The target is a winged helix DNA-binding domain-containing protein from Actinomycetes.

Target sequence: MSGDDTTHPALALDETVHQRFRLGIMAVLAETAECSFTTLRDQLQLSDGNLSRHLRVLEEAGLVEIRKGYEGRKPCTWLKLTRQGAAALRQEIAALEQLVARMRATDPLR

Starting minibinder: MRRRLIEAIIEEFRSEPLDSEEAYRELKRRQRRAEENGESSSFYRRYLRLFDNASPAERSVLAFVFRIIERVLS

This is the structural model for those sequences.
Amino acid sequence: MSGDDTTHPALALDETVHQRFRLGIMAVLAETAECSFTTLRDQLQLSDGNLSRHLRVLEEAGLVEIRKGYEGRKPCTWLKLTRQGAAALRQEIAALEQLVARMRATDPLR
Amino acid sequence: MRRRLIEAIIEEFRSEPLDSEEAYRELKRRQRRAEENGESSSFYRRYLRLFDNASPAERSVLAFVFRIIERVLS
């Protein structure tokens, strides 16, 4: 992708985070140090299968870490962004910031 | 801006499934308004070109991204 005005920032989105479910998952994980599967599922209003499918893709890409553990006495799956995942999300946010800036400036009389 | 964009992503994700045709129509309206006002429409024209060349999955992403931006600008 070139960096000139003909290359729209929306095309800078990484394919593994380009689906809305995956971008939503990474955004929630960016706001916490660690998030349980159940909490993430409920926040995004997803089924177990749908969330599991998207998390597997993110884990295989190295963007999310999945850890088995406990919440109190109950077995629980814990999720967090990897360093690579946080960096990938930062790049996507920067592309979105460019889109916002361009939308605000779309009526220059020149 | 980072915090507002992250909030907008989560808010748009929780809303009803995206209607890419609705996003396309809104982009067309903005293009026409810019042209009528003597303003540059090149941003909207380029965004619409992305839709025209996109697969259904890509159109869904383009619509999602556009709606996030709308939330931030509103």

Every structure and binding effect described here is a computed prediction, and none has been measured.

The first step is I69Q, and the binder's predicted hold on the target becomes far looser. In the starting design, Ile69 of binder helix 4 rests against the target's Leu99, Val100 and Met103. With glutamine, no reliable complex emerges, probably because a polar amide finds no hydrogen-bonding partner on this greasy patch. The starting design remains the incumbent, the best so far.

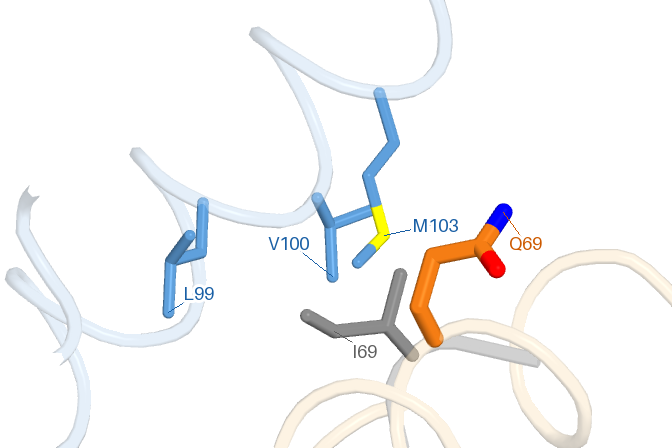
I69Q is shown beside target Leu99, Val100 and Met103, with the old side chain gray, the new one orange and target residues blue. The close-ups each come from a single predicted structure, whose polar contacts are dashed; some don't hold up in repeat predictions, and the text doesn't count them.

The next edit, I10A, seems to hurt predicted binding. Ile10, in binder helix 1, covers the target's Ala27 and Val28. Alanine's lone methyl group presumably leaves that nonpolar surface poorly filled, and the binder's placement becomes uncertain. Isoleucine stays.

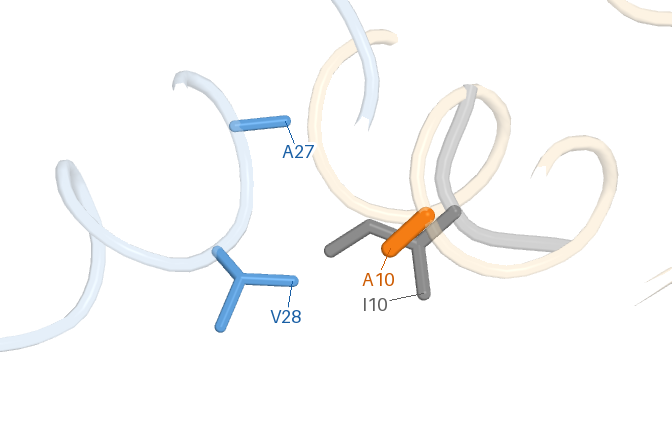
I10A is shown with target Ala27 and Val28.

A binder bearing F43M and F66R is expected to engage the target less tightly than the incumbent does. Phe43, in helix 3, lies across the target's His8, Leu99, Arg102, Met103 and Thr106, while Phe66, in helix 4, also meets Met103. The variant has no dependable pose. Losing a broad ring or bringing charge near Met103 could each be responsible, and both edits are dropped.

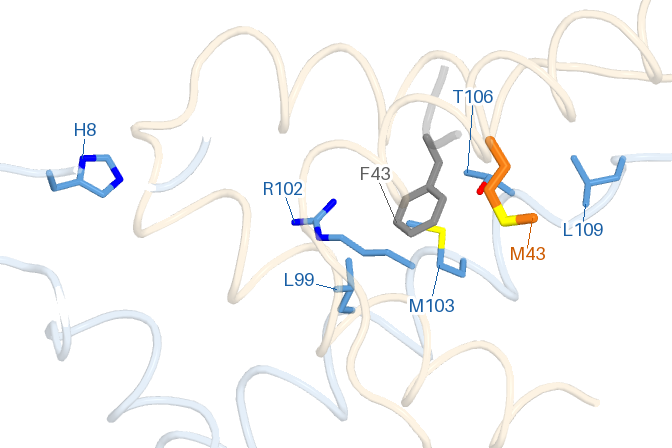
F43M is shown with target His8, Leu99, Arg102, Met103 and Thr106.

For I69K, the model reports severely impaired binding. The isoleucine's contacts with target Leu99, Val100 and Met103 again give way to an uncertain pose. Burying a charge costs its favorable interactions with water, and together with the glutamine result this suggests that position 69 needs a nonpolar side chain. Ile69 is kept.

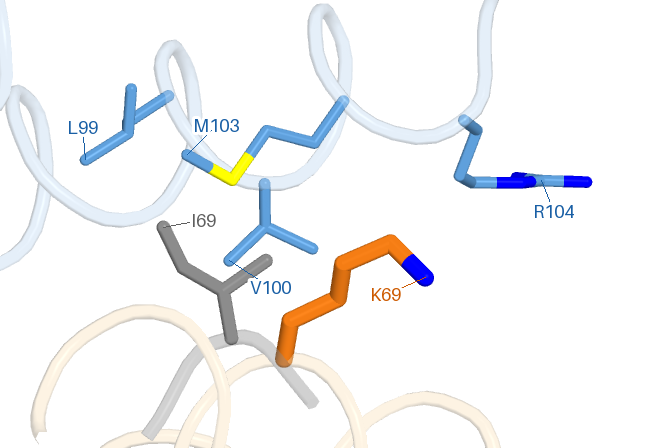
I69K is shown with target Leu99, Val100, Met103 and Arg104.

The variant combining I6W and S40T is predicted to associate far less readily than the incumbent. Ile6, in helix 1, sits against the target's Ala27 and Glu31, whereas the binder's loop residue Ser40 only grazes target Thr106 and Pro108. No convincing complex forms in the model. Crowding by the bulky tryptophan is a plausible cause, though this step cannot separate the edits. Neither is retained.

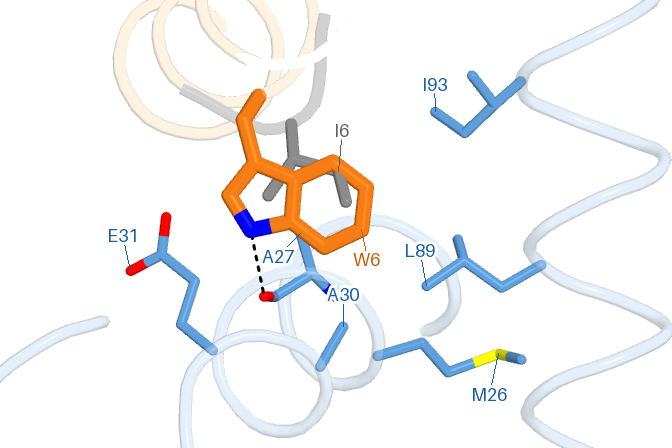
I6W is shown with target Ala27, Ala30, Glu31, Leu89 and Ile93.

If the binder takes on R14Q, its engagement with the target will likely be enhanced. Arginine and glutamine at this helix 1 position both hydrogen-bond to the backbone of target Gln43, so that bond needs no positive charge. Elsewhere, binder Glu39 comes to rest on target Pro108, but the contacts offer no clear reason for the gain. This variant becomes the incumbent.

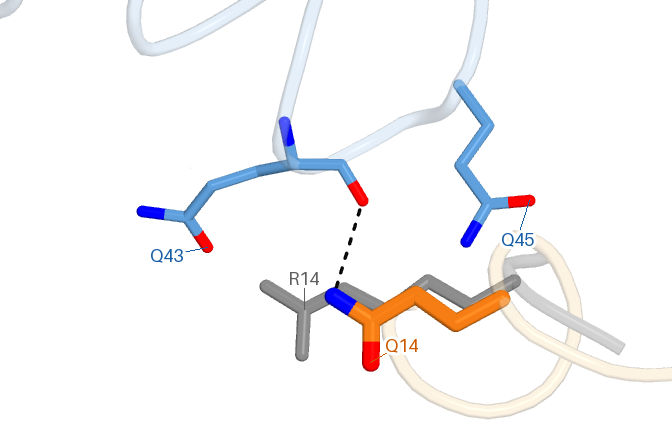
R14Q is shown with target Gln43 and Gln45.

With V65Y, the modelled hold is neither appreciably tighter nor looser. Tyrosine in helix 4 keeps the valine's contact with target Leu96 and adds a hydrogen bond to target Gln19, while binder Glu39 loses touch with Pro108. A new hydrogen bond need not pay off, since it replaces bonds to water. Val65 stays.

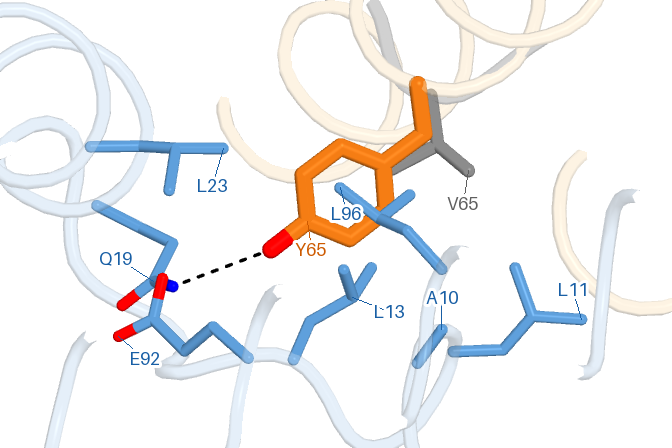
V65Y is shown with target Gln19, Leu23 and Leu96.

Making I10R and E58F together appears to hurt predicted binding badly. Where Ile10 fits against target Ala27 and Val28, arginine merely brushes Val28 and Glu31. In helix 4, Glu58 has only a glancing contact with target Leu11, and its phenylalanine replacement leans on target Glu15. The lost nonpolar packing at position 10 would fit the alanine result, although E58F may contribute. The pair is discarded.

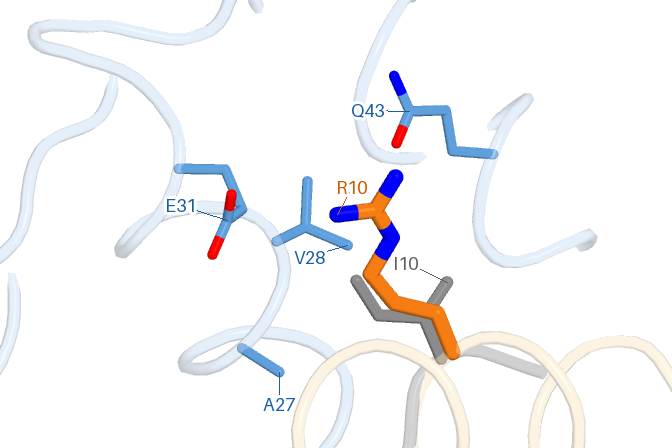
I10R is shown with target Ala27, Val28, Glu31 and Gln43.

The binder carrying V61D engages the target more tightly in the model than the incumbent does. Val61, in helix 4, hardly reaches target Thr16. Aspartate contacts target His18, hydrogen-bonds to the backbone of His18 and Arg20, and forms a salt bridge with Arg20. A short carboxylate probably suits this spot, where backbone NH groups lie beside a positive charge. Binder Arg46 also trades an unfavorable approach to target Arg102 for contact with His8. V61D is carried forward.

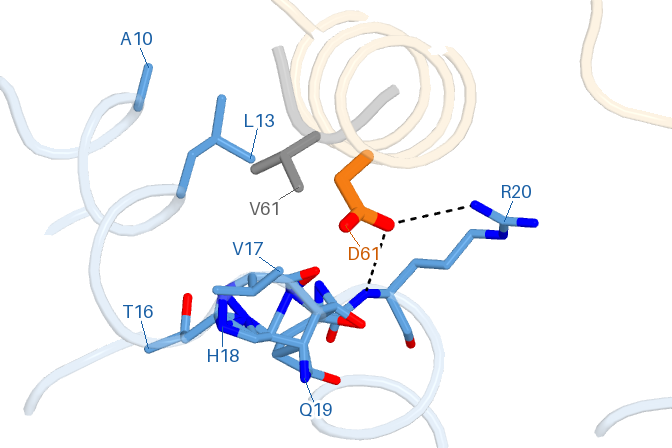
V61D is shown with target Thr16, His18, Gln19 and Arg20.

The prediction for the neighboring edit L62R is greatly impaired binding. Binder Leu62 has no consistent contact with the target, yet arginine leaves the complex without a reliable pose. Lost contacts cannot explain this; the charge may disturb the binder's own packing or its new Asp61. Leucine remains.

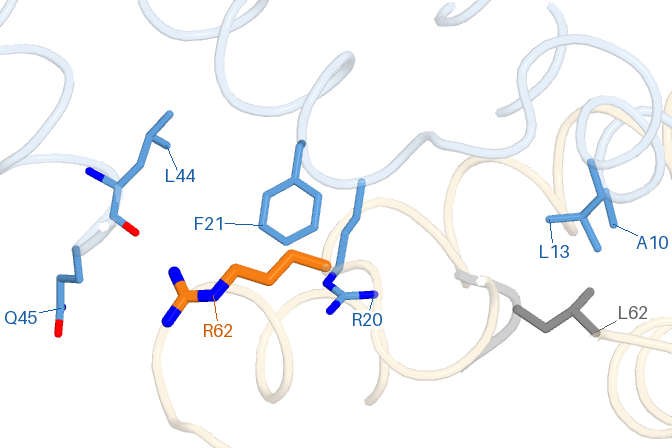
L62R, laid onto the earlier design's pose, is shown with target Ala10, Leu13, Arg20 and Phe21.

The L62F variant is expected to associate about as readily as the incumbent. Phenylalanine just skims target His18, while binder Arg2 gains a salt bridge to target Glu97 and binder Phe43 gains contact with Thr106. Position 62 thus seems to accept another hydrophobic residue far better than arginine. With no clear benefit, the edit is set aside.

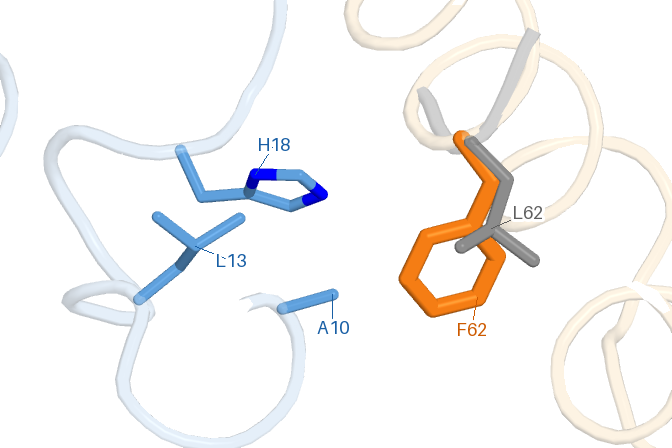
L62F is shown with target Ala10, Leu13 and His18.

With E39R in place, engagement will likely be strengthened. Glu39, in a binder loop, only skirts the target's Thr106 and Pro108. Arginine lies against Pro108, hydrogen-bonds to the Thr106 backbone and makes a salt bridge with target Asp107, which binder Tyr44 now also touches and hydrogen-bonds to. Reversing the charge probably turns repulsion from Asp107 into attraction. The edit joins the incumbent.

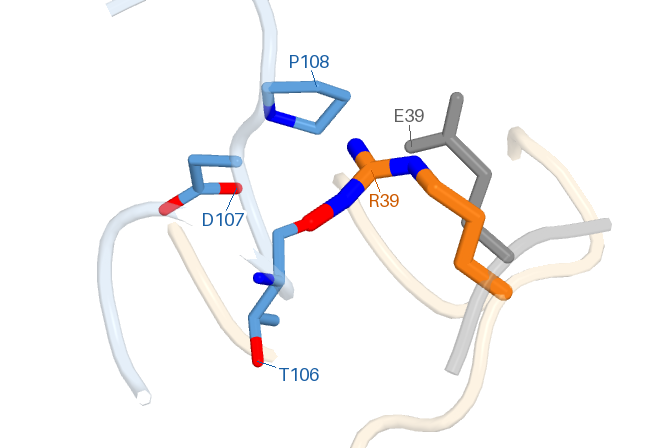
E39R is shown with target Thr106, Asp107 and Pro108.

After F13W, the computed hold on the target is essentially unchanged. Phe13, in helix 1, nestles among the target's Arg20, Phe21, Gly24, Leu44 and Leu46. Tryptophan keeps these contacts and adds a hydrogen bond to the Arg20 backbone, but binder Leu18 loses its contact with Arg20. The pocket apparently accommodates either ring, and Phe13 stays.

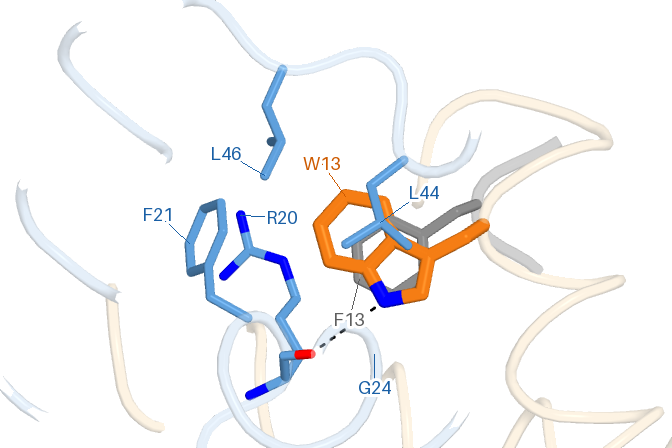
F13W is shown with target Arg20, Phe21, Gly24, Leu44 and Leu46.

The I10Y edit looks very damaging to predicted binding. Tyrosine still meets target Val28 but gives up the isoleucine's contact with Ala27, and binder Leu18 comes away from target Arg20. Since a smaller residue also fares worse here, the site probably selects for a mid-sized, branched nonpolar shape. Ile10 is retained.

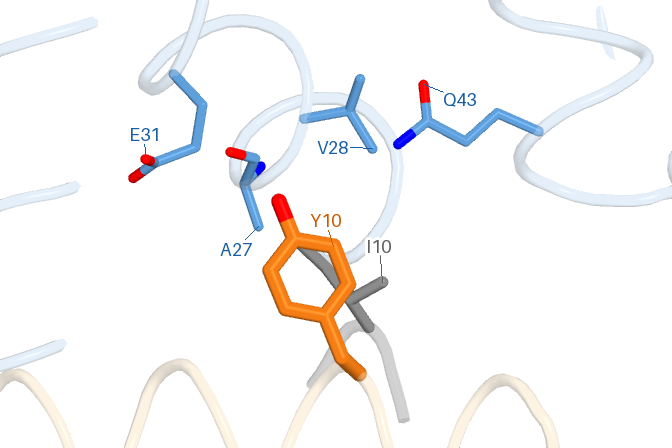
I10Y is shown with target Ala27, Val28, Glu31 and Gln43.

A binder with I6Y and A34P is predicted to engage far less tightly than the incumbent. Tyr6 keeps the isoleucine's contact with target Ala27, leaves Glu31 and reaches Ala30, Leu89 and Ile93, and binder Arg2 pairs with target Glu97. However, binder Arg39 and Tyr44 lose their polar bonds to the target's Thr106 and Asp107 region. Neither alanine nor proline at position 34 contacts the target steadily, but proline could distort helix 2 and shift the following loop. The ring might also displace the binder, so blame is unresolved. Both edits are dropped.

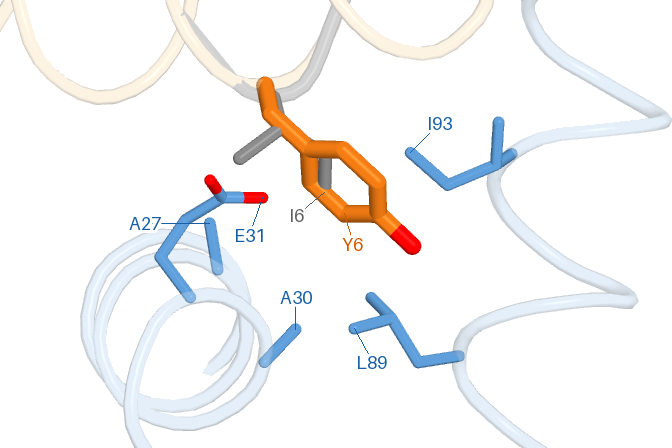
I6Y is shown with target Ala27, Ala30, Glu31, Leu89 and Ile93.

For L50R with L73A, the model gives improved binding. In helix 3, arginine preserves Leu50's contact with target Leu11 and adds a hydrogen bond to its backbone, though binder Arg46 leaves His8. In helix 4, Leu73 lies against target Val100, Met103 and Arg104. Alanine still touches Met103, and the backbones of binder Ala73 and Val72 now hydrogen-bond to Arg104, perhaps because the smaller side chain lets it approach. Either edit could account for the gain, and both pass into the new incumbent.

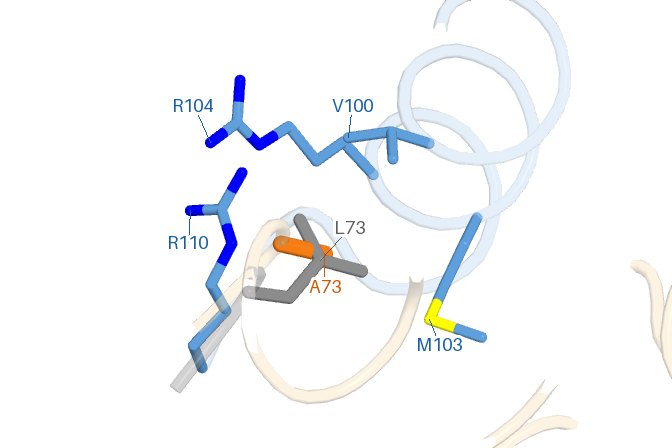
L73A is shown with target Val100, Met103, Arg104 and Arg110.

If the binder adopts Q14N, its engagement will likely be preserved. The shorter amide keeps the hydrogen bond to the target's Gln43 backbone and adds one to Gln45, while binder Phe43 loses contact with target Thr106. Either amide seems to serve, and Gln14 stays.

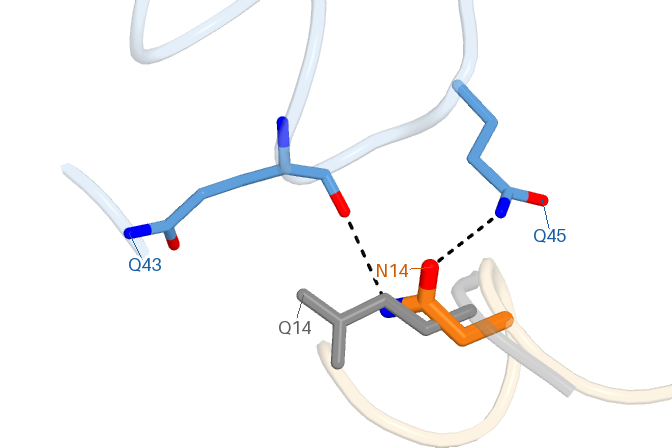
Q14N is shown with target Gln43 and Gln45.

The best design overall carries R14Q, E39R, L50R, V61D and L73A, and is predicted to bind far better than the starting design, with a confidently modelled interface.

Final sequence: MRRRLIEAIIEEFQSEPLDSEEAYRELKRRQRRAEENGRSSSFYRRYLRRFDNASPAERSDLAFVFRIIERVAS

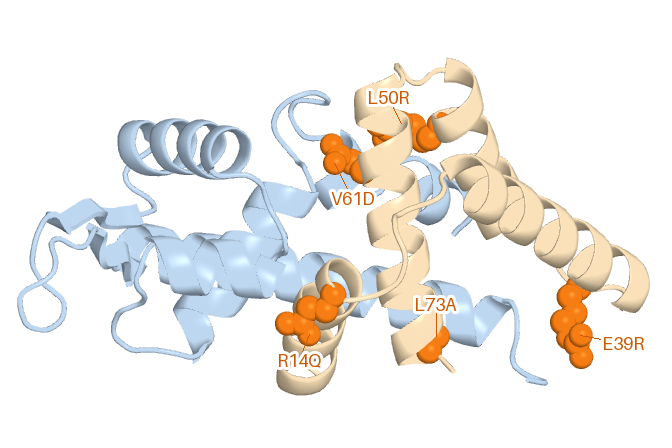
The whole final complex is shown with the target pale blue, the binder pale orange and the side chains that differ from the start as orange spheres.

The predictions favor a closely fitted nonpolar center. Binder Ile10 covers target Ala27 and Val28, Ile69 covers Leu99, Val100 and Met103, and a phenylalanine or tryptophan at position 13 fills the pocket by Phe21, Leu44 and Leu46. Ile6, Phe43 and Phe66 also seem worth keeping, though they are only tested in paired edits.

Around that center, the predictions favor polar groups matched to the target: an amide at binder position 14 for the Gln43 backbone, aspartate at 61 near Arg20, and arginine at 39 near Asp107 and Pro108. Individual bonds are less certain than these preferences, since in the final model binder Arg30 supplies the salt bridge to Asp107 and Asp61 holds Arg20 through its backbone. Arginine at 50 and alanine at 73 are favored as a pair, facing target Leu11 and Arg104 respectively.

They disfavor polar or charged side chains at 69, shrinking or enlarging Ile10, and arginine at 62. Large rings at 6 and proline at 34 are suspect, and an extra hydrogen bond alone is no guarantee of tighter predicted binding.